Researcher: The target is an adenylyltransferase AadA C-terminal domain-containing protein from Clostridium, possibly just one domain of it, and the binder is a nanobody.

Target sequence: MYFDISNAREEIIELRMYTILNLCRVLYYLKENVICSKKEGGQWACSNLPKEYIKTVEKALNCYEKGEEANFNEKGLVNFADFIMNNIDNYFNSEVK

Starting nanobody: EVQLVESGGGLVQPGGSLRLSCTASGMLDGMTIMGWYRQAPGNQRELAATILSNGFAIYADSVKGRFTISRDKNTVYLQMNSLKPEDTAVYYCHLVIWQDSDDVYEYWGQGTQVTVSS

The predicted pose of the binder on its target:
């Protein structure tokens, strides 16, 4: 899912936070068959993902919960998205382990 | 209420091809996954392929390089090439919708039989 809201700074920031947390929800559902909120998905990710990705999720949670602006660099977002998608692949291909 | 309409199954010889399609009737609002799971007799249901609304596709290792999943709005397609007897199964269309309201809905198709036999 991807939106191009070119003229609204707060909407662009919200879209990036939204994408991060929704990817966490997808991963949580696929790994544990748990239906969760954006907050719960982010919290699960902070407890279950490698530490290099936790900072990105924590930033997204802070923005979501507090309504604060945050700067997400594009490389960090792409790296996080790539990690989640690869982890989803690994889940489906290594479910016995 | 969303309904899934599947088509494209059948009987084919080894090495043959089939194309499955599944259309979701109704409004798909939110982030979605659409895809196909399969279940052979005596086995558990397993993923064959799935695709997110942004076009990212995920395949089981057993079908990589032979199956291609694609999506056009509410319709998902599975192009199955180089079919093997091991691909014989009932294929189920699968849809999950994550709405902005934190609601999540999951739907399954009725299944379509794919039989690969000489």
């Amino acid at each position: 899912m991807y939106f191009d809201i070119s003229n609204a700074r707060e909407e662009i920031i919200e879209l990036r936070m939204y994408t991060i947390l929704n990817l966490c929800r997808v991963l949580y559902y696929l790994k544990e068959n748990v239906i969760c909120s954006k907050k719960e998905g982010g919290q699960w990710a902070c407890s279950n993902l490698p530490k290099e990705y936790i900072k990105t999720v924590e930033k997204a949670l802070n923005c979501y919960e507090k309504g604060e602006e945050a700067n997400f660099n594009e490389k960090g977002l792409v790296n996080f998205a790539d990690f989640i998608m690869n982890n989803i692949d690994n889940y489906f291909n290594s479910e016995v382990k | 209420e969303v309904q899934l309409v599947e088509s494209g199954g059948g009987l084919v010889q080894p090495g043959g091809s089939l194309r499955l399609s599944c259309t979701a009737s109704g409004m798909l609002d939110g982030m979605t996954i659409m895809g196909w799971y399969r279940q052979a007799p005596g086995n558990q249901r397993e993923l064959a392929a799935t695709i997110l609304s942004n076009g990212f596709a995920i395949y089981a290792d057993s079908v990589k390089g032979r199956f291609t999943i694609s999506r056009d709005k509410n319709t998902v397609y599975l192009q199955m090439n180089s079919l093997k007897p091991e691909d014989t199964a009932v294929y189920y269309c699968h849809l999950v919708i994550w709405q902005d309201s934190d609601d999540v809905y999951e739907y399954w198709g009725q299944g379509t039989q794919v039989t690969v036999s000489s």

Where is the site?

Modeller: It lies mainly on helices spanning target L15 to L30 and M85 to N93, plus the stretch around I35 and K38. All structures and outcomes here are predicted, with no experimental check. Numbering is sequential along each chain, rather than by an antibody scheme. Substitutions are always in the binder, and each trial modifies the best design so far, the template.

Researcher: In CDR2, F56 rests on target M85, and I58 on I88 and F92. What would you expect from F56R/I58N?

Modeller: Expect weaker binding. No reliable pose emerges, perhaps because both replacements put polar groups against a hydrophobic patch.

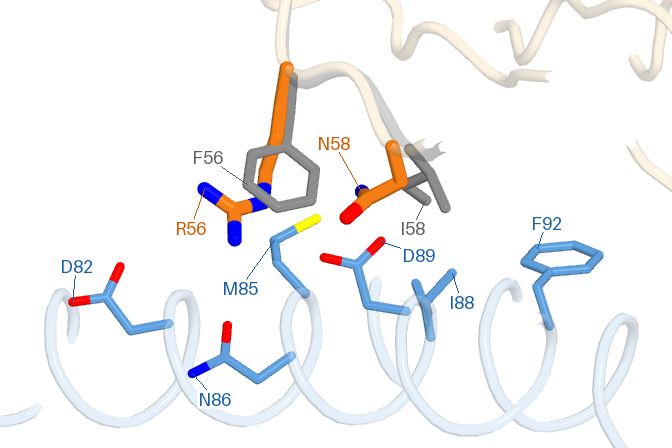
F56R/I58N overlaid on the earlier pose near target M85, I88 and F92, with old side chains gray, new ones orange and target residues blue. Throughout, dashed lines are the polar contacts of just the one model drawn; a bond that most other predictions lack is treated as absent in the text.

Researcher: T50 and L52, also in CDR2, have no consistent target contact. How would you characterise T50V/L52F?

Modeller: Unfavourable: predicted binding suffers, and the placement becomes uncertain. The contacts don't explain why, so we keep the starting template.

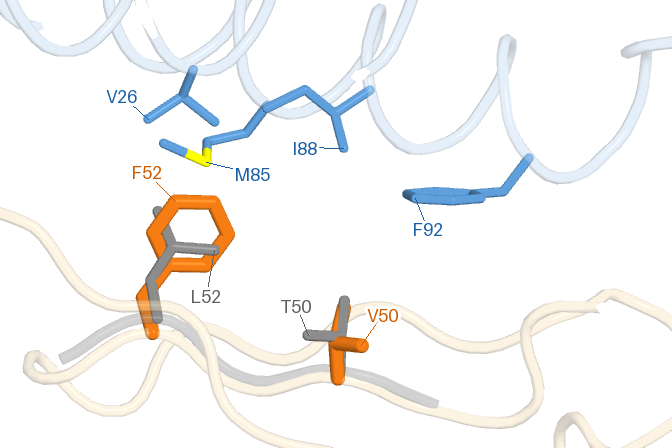
T50V/L52F overlaid on the earlier pose, with target V26, M85, I88 and F92.

Researcher: I58 meets target I88 and F92, while the backbone of D100 in CDR3 hydrogen-bonds to K38. What does I58P/D100E do to the complex?

Modeller: It is predicted to weaken it, leaving no dependable pose. Proline may distort the binder's strand, though the glutamate could also contribute.

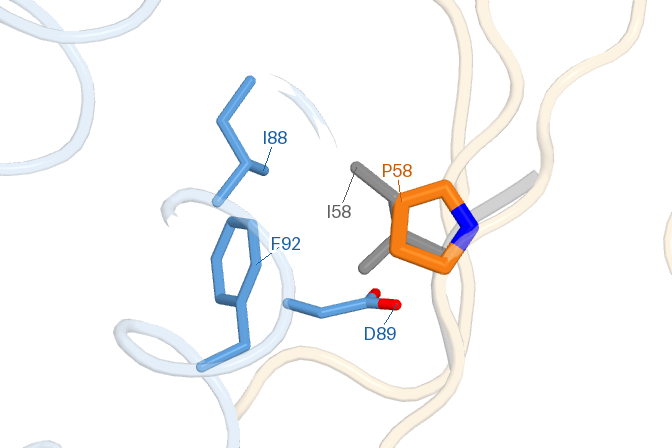
I58P overlaid on the earlier pose, beside target I88, D89 and F92.

Researcher: S53 in CDR2 has no lasting target contact, and V104 in CDR3 touches I35. Does S53Y/V104H sacrifice binding strength?

Modeller: No, predicted strength is about the same. Y53 grazes target Y2, H104 touches I35 and C36, and binder H94 and V96 gain contacts. These bring no clear benefit, so the template stays.

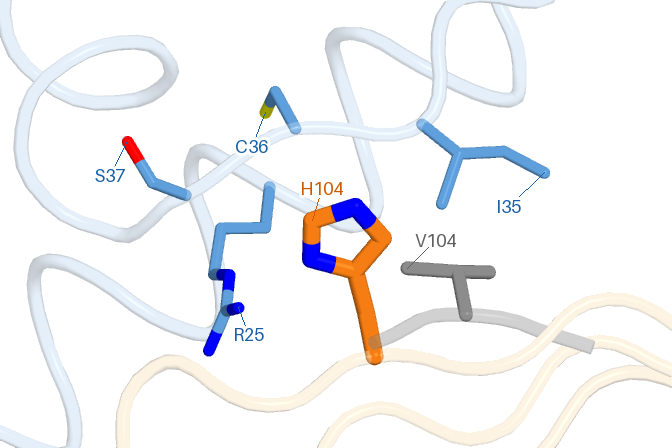
V104H beside target R25, I35, C36 and S37.

Researcher: Consider F56T/D100N, changing the ring on target M85 and the residue whose backbone bonds to K38. Does it raise, lower or preserve binding?

Modeller: It raises predicted binding and becomes the template. T56 only brushes target M85 and I88, while N100 keeps the K38 bond and adds Y18. Binder A57 and S101 gain backbone bonds to N93 and R25. A neutral amide may sit better beside Y18, but neither substitution is isolated.

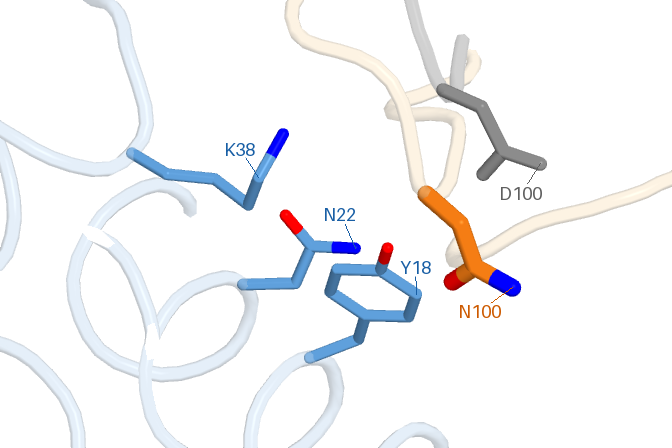
D100N with target Y18, N22 and K38.

Researcher: I58 now touches target L30, I88 and F92. What would you expect from I58W?

Modeller: Expect weaker binding. The pose shifts, and W58 meets D89 and F92 but misses L30 and I88. Binder A57 and K64 lose hydrogen bonds, although N100 gains one. The large ring seems not to fit this template, so I58 stays.

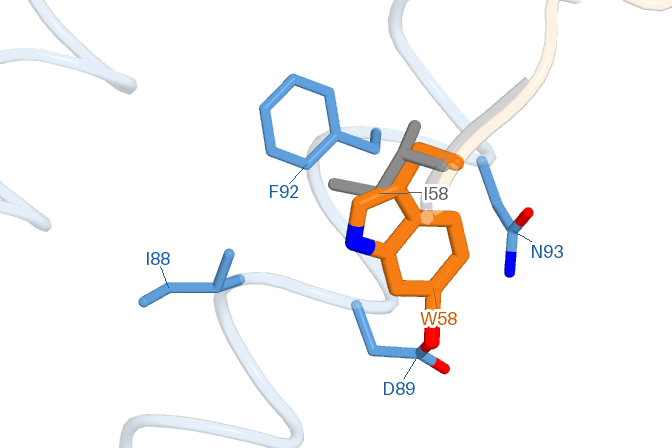
I58W near target I88, D89, F92 and N93, with the old binder overlaid on the new pose.

Researcher: T56 just skims target M85 and I88. How would you characterise T56H?

Modeller: Favourable: predicted binding improves, and H56 joins the template. It lies against M85 and hydrogen-bonds to D89, so a polar ring plausibly suits this boundary between greasy and charged surface. Binder L47 and H94 gain contacts with F92 and Y29, while A57, I58 and K64 lose some.

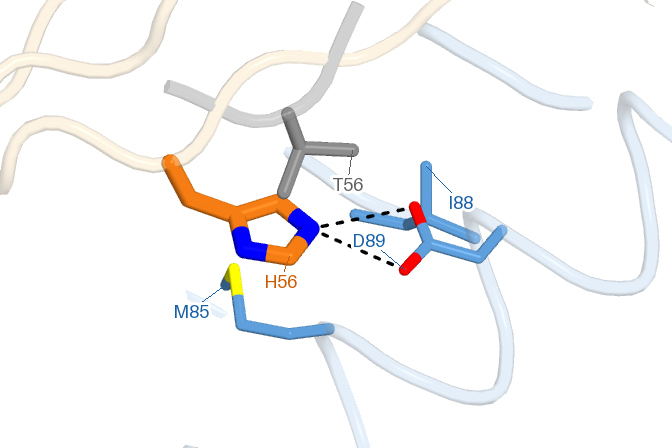
T56H beside target M85, I88 and D89.

Researcher: M31 in CDR1 nestles against target N22, L23 and V26. What does M31N do to the complex?

Modeller: It weakens it greatly in the prediction, with no trustworthy pose. Short, polar asparagine probably cannot replace methionine's hydrophobic reach along this helix.

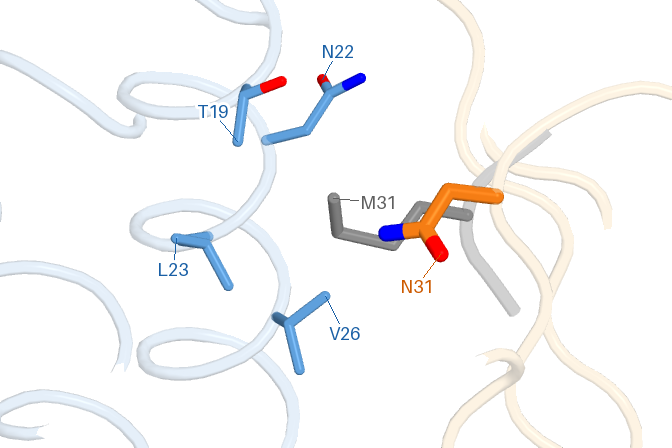
M31N overlaid on the earlier pose, with target T19, N22, L23 and V26.

Researcher: W98 in CDR3 covers target R25, V26 and Y29. Does W98Y sacrifice binding strength?

Modeller: Yes, a great deal is predicted to go, so W98 stays. Y98 keeps R25 and V26 and gains a backbone bond to N22, but loses Y29. Binder V96 also loses Y29, and L47 leaves F92, despite gains elsewhere. The smaller ring may leave space poorly filled in this template.

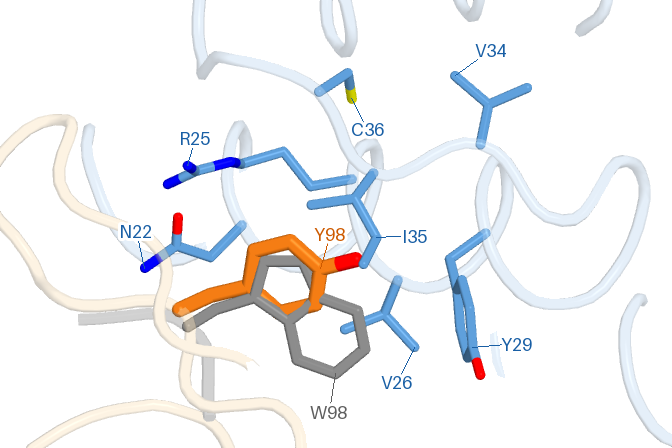
W98Y with target N22, R25, V26, Y29 and I35.

Researcher: In CDR3, D102 touches target S37, bonds to R25 and forms a salt bridge with K38, while E106 hydrogen-bonds to Y29. Does D102W/E106D raise, lower or preserve binding?

Modeller: It lowers predicted binding sharply, and the pose becomes uncertain. Tryptophan cannot form the salt bridge, and the shorter aspartate may fall short of Y29. Either could matter.

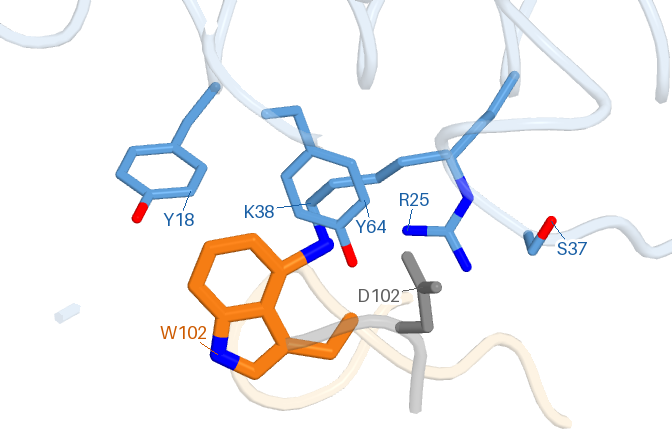
D102W near target Y18, R25, S37, K38 and Y64.

Researcher: M31 contacts target N22, L23 and V26, and Q99 in CDR3 grazes N22 and R25. What would you expect from M31E/Q99D?

Modeller: Expect much weaker binding, without a convincing pose. Burying a charge against L23 and V26 is probably costly, though D99 may share responsibility.

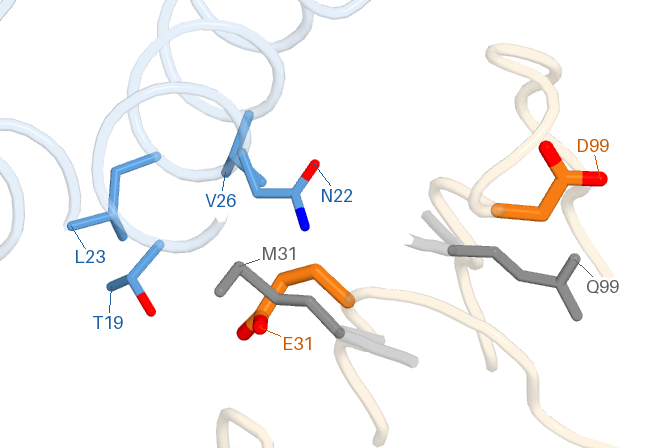
M31E/Q99D with target T19, N22, L23 and V26.

Researcher: I33 in CDR1 touches target Y29, and W98 spans R25, V26 and Y29. How would you characterise I33L/W98Y?

Modeller: Favourable: predicted binding improves, and both enter the template. L33 meets V26 and L30, while Y98 contacts N22, R25 and V26 and hydrogen-bonds to R25's backbone. Binder L52 also reaches V26. Since W98Y alone fares badly on the same template, leucine makes the difference, perhaps by filling space beside the smaller ring. I33L alone is untested.

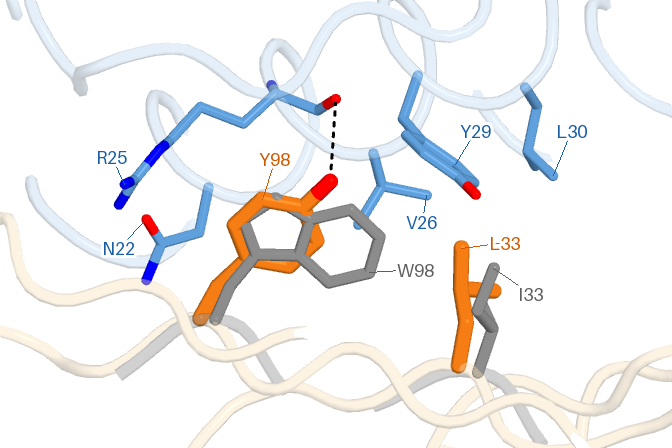
I33L/W98Y with target N22, R25, V26, Y29 and L30.

Researcher: M31 now reaches target T19 too, and Y98 has that bond to R25. What does M31I/Y98F do to the complex?

Modeller: It is predicted to weaken it severely. I31 loses T19 and V26, and binder L33 also loses V26. F98 touches Y29 but gives up N22 and the R25 bond. Branching at 31 or the missing hydroxyl could be responsible, and new CDR3 hydrogen bonds don't compensate.

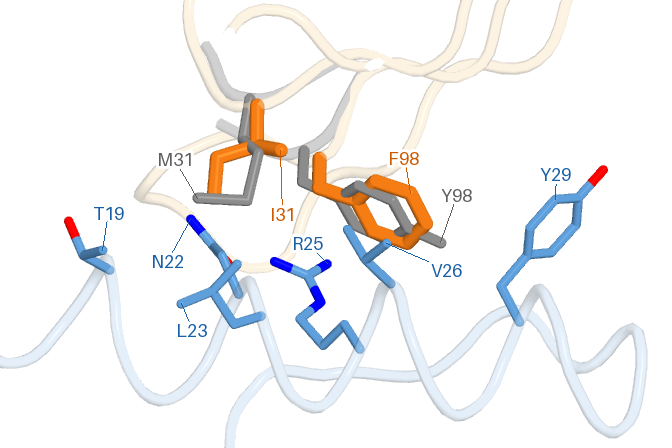
M31I/Y98F with target T19, N22, L23, R25, V26 and Y29.

Researcher: A57 in CDR2 lightly touches target D89, while D102 bonds to R25, K38 and Y64. Does A57P/D102R sacrifice binding strength?

Modeller: Yes, the predicted loss is large. P57 still grazes D89, but R102 keeps only a backbone bond to K38. A positive charge near R25 and K38 is a likely cause, though proline may also hurt.

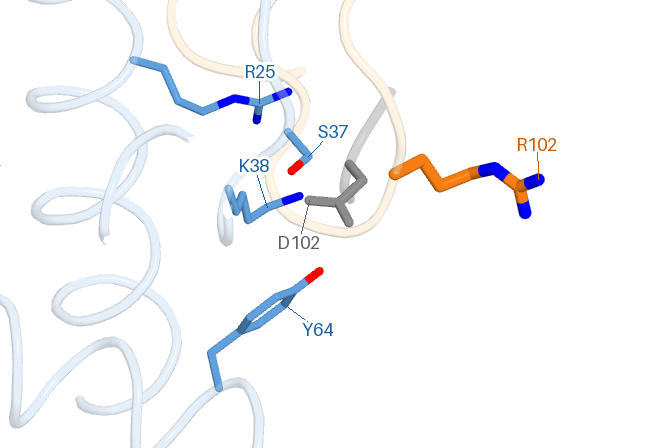
D102R beside target R25, S37, K38 and Y64.

Researcher: M31 lies along target T19, N22, L23 and V26, and N100 contacts Y18 and K38. Does M31F/N100D raise, lower or preserve binding?

Modeller: It lowers predicted binding steeply. F31 retains only V26, and binder Y98 and Q99 lose N22. D100 keeps the contacts of N100, which points towards a poor fit for the rigid ring without proving it.

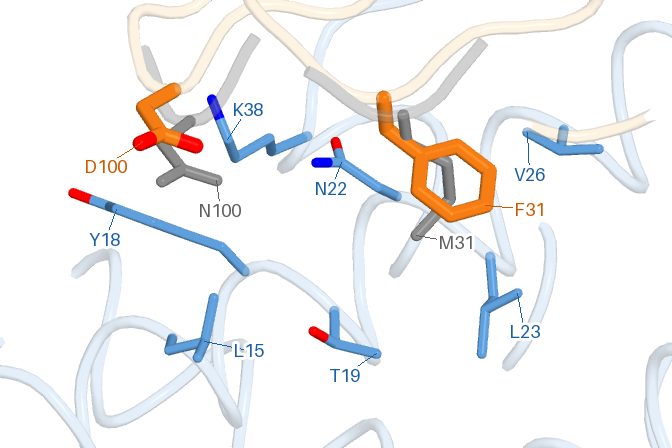
M31F/N100D with target Y18, T19, N22, L23, V26 and K38.

Researcher: I58 rests on target I88 and F92, and V96 in CDR3 on Y29. What would you expect from I58W/V96I?

Modeller: Expect stronger binding, and both are carried forward. W58 now covers L30, M85, I88 and F92 and hydrogen-bonds to D89, while I96 spans Y29 and I35. Binder Y37 hydrogen-bonds to Y29 as H94 and E106 stop doing so. I58W alone hurts an earlier template, so I96 or the intervening substitutions may help accommodate the ring.

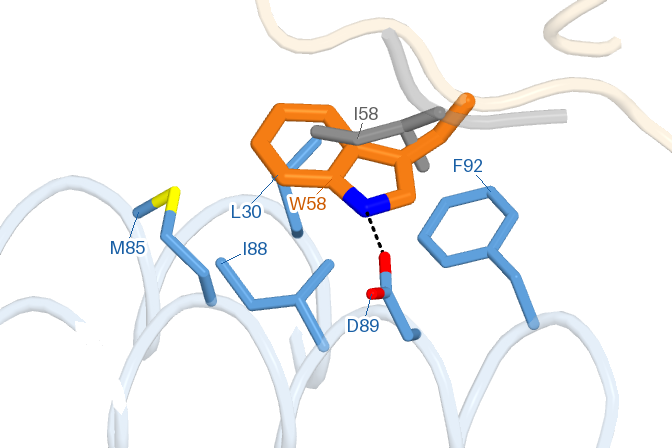
I58W with target L30, M85, I88, D89 and F92.

Researcher: Which design is best overall?

Modeller: That last one, carrying I33L/F56H/I58W/V96I/W98Y/D100N. Its interface is confidently modelled, and it is predicted to bind far better than the start.

Final nanobody: EVQLVESGGGLVQPGGSLRLSCTASGMLDGMTLMGWYRQAPGNQRELAATILSNGHAWYADSVKGRFTISRDKNTVYLQMNSLKPEDTAVYYCHLIIYQNSDDVYEYWGQGTQVTVSS

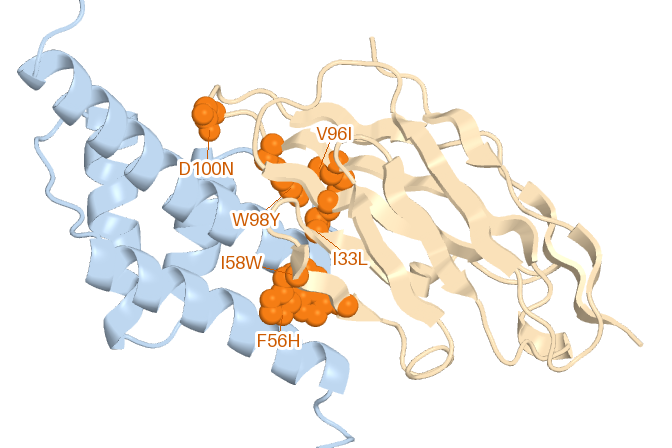
The final complex, target pale blue and binder pale orange, with side chains that differ from the start as orange spheres.

Researcher: What does this target want from a binder?

Modeller: The predictions favour hydrophobic coverage with well-placed polar partners. Along target T19 to L30, that means flexible methionine at binder 31 and leucine at 33 paired with tyrosine at 98, with isoleucine at 96 reaching Y29 and I35. Around target M85 to F92, they favour histidine at 56 and, in the final setting, tryptophan at 58, both offering a ring and a hydrogen bond to D89. Near target R25 and K38, they favour aspartate at 102, with N100 and S101 supplying backbone bonds.

They argue against replacing M31 or D102, or introducing CDR2 prolines, though most of that evidence comes from paired substitutions. Avoid judging the aromatics at 58 and 98 in isolation, because their predicted value depends on the rest of the binder.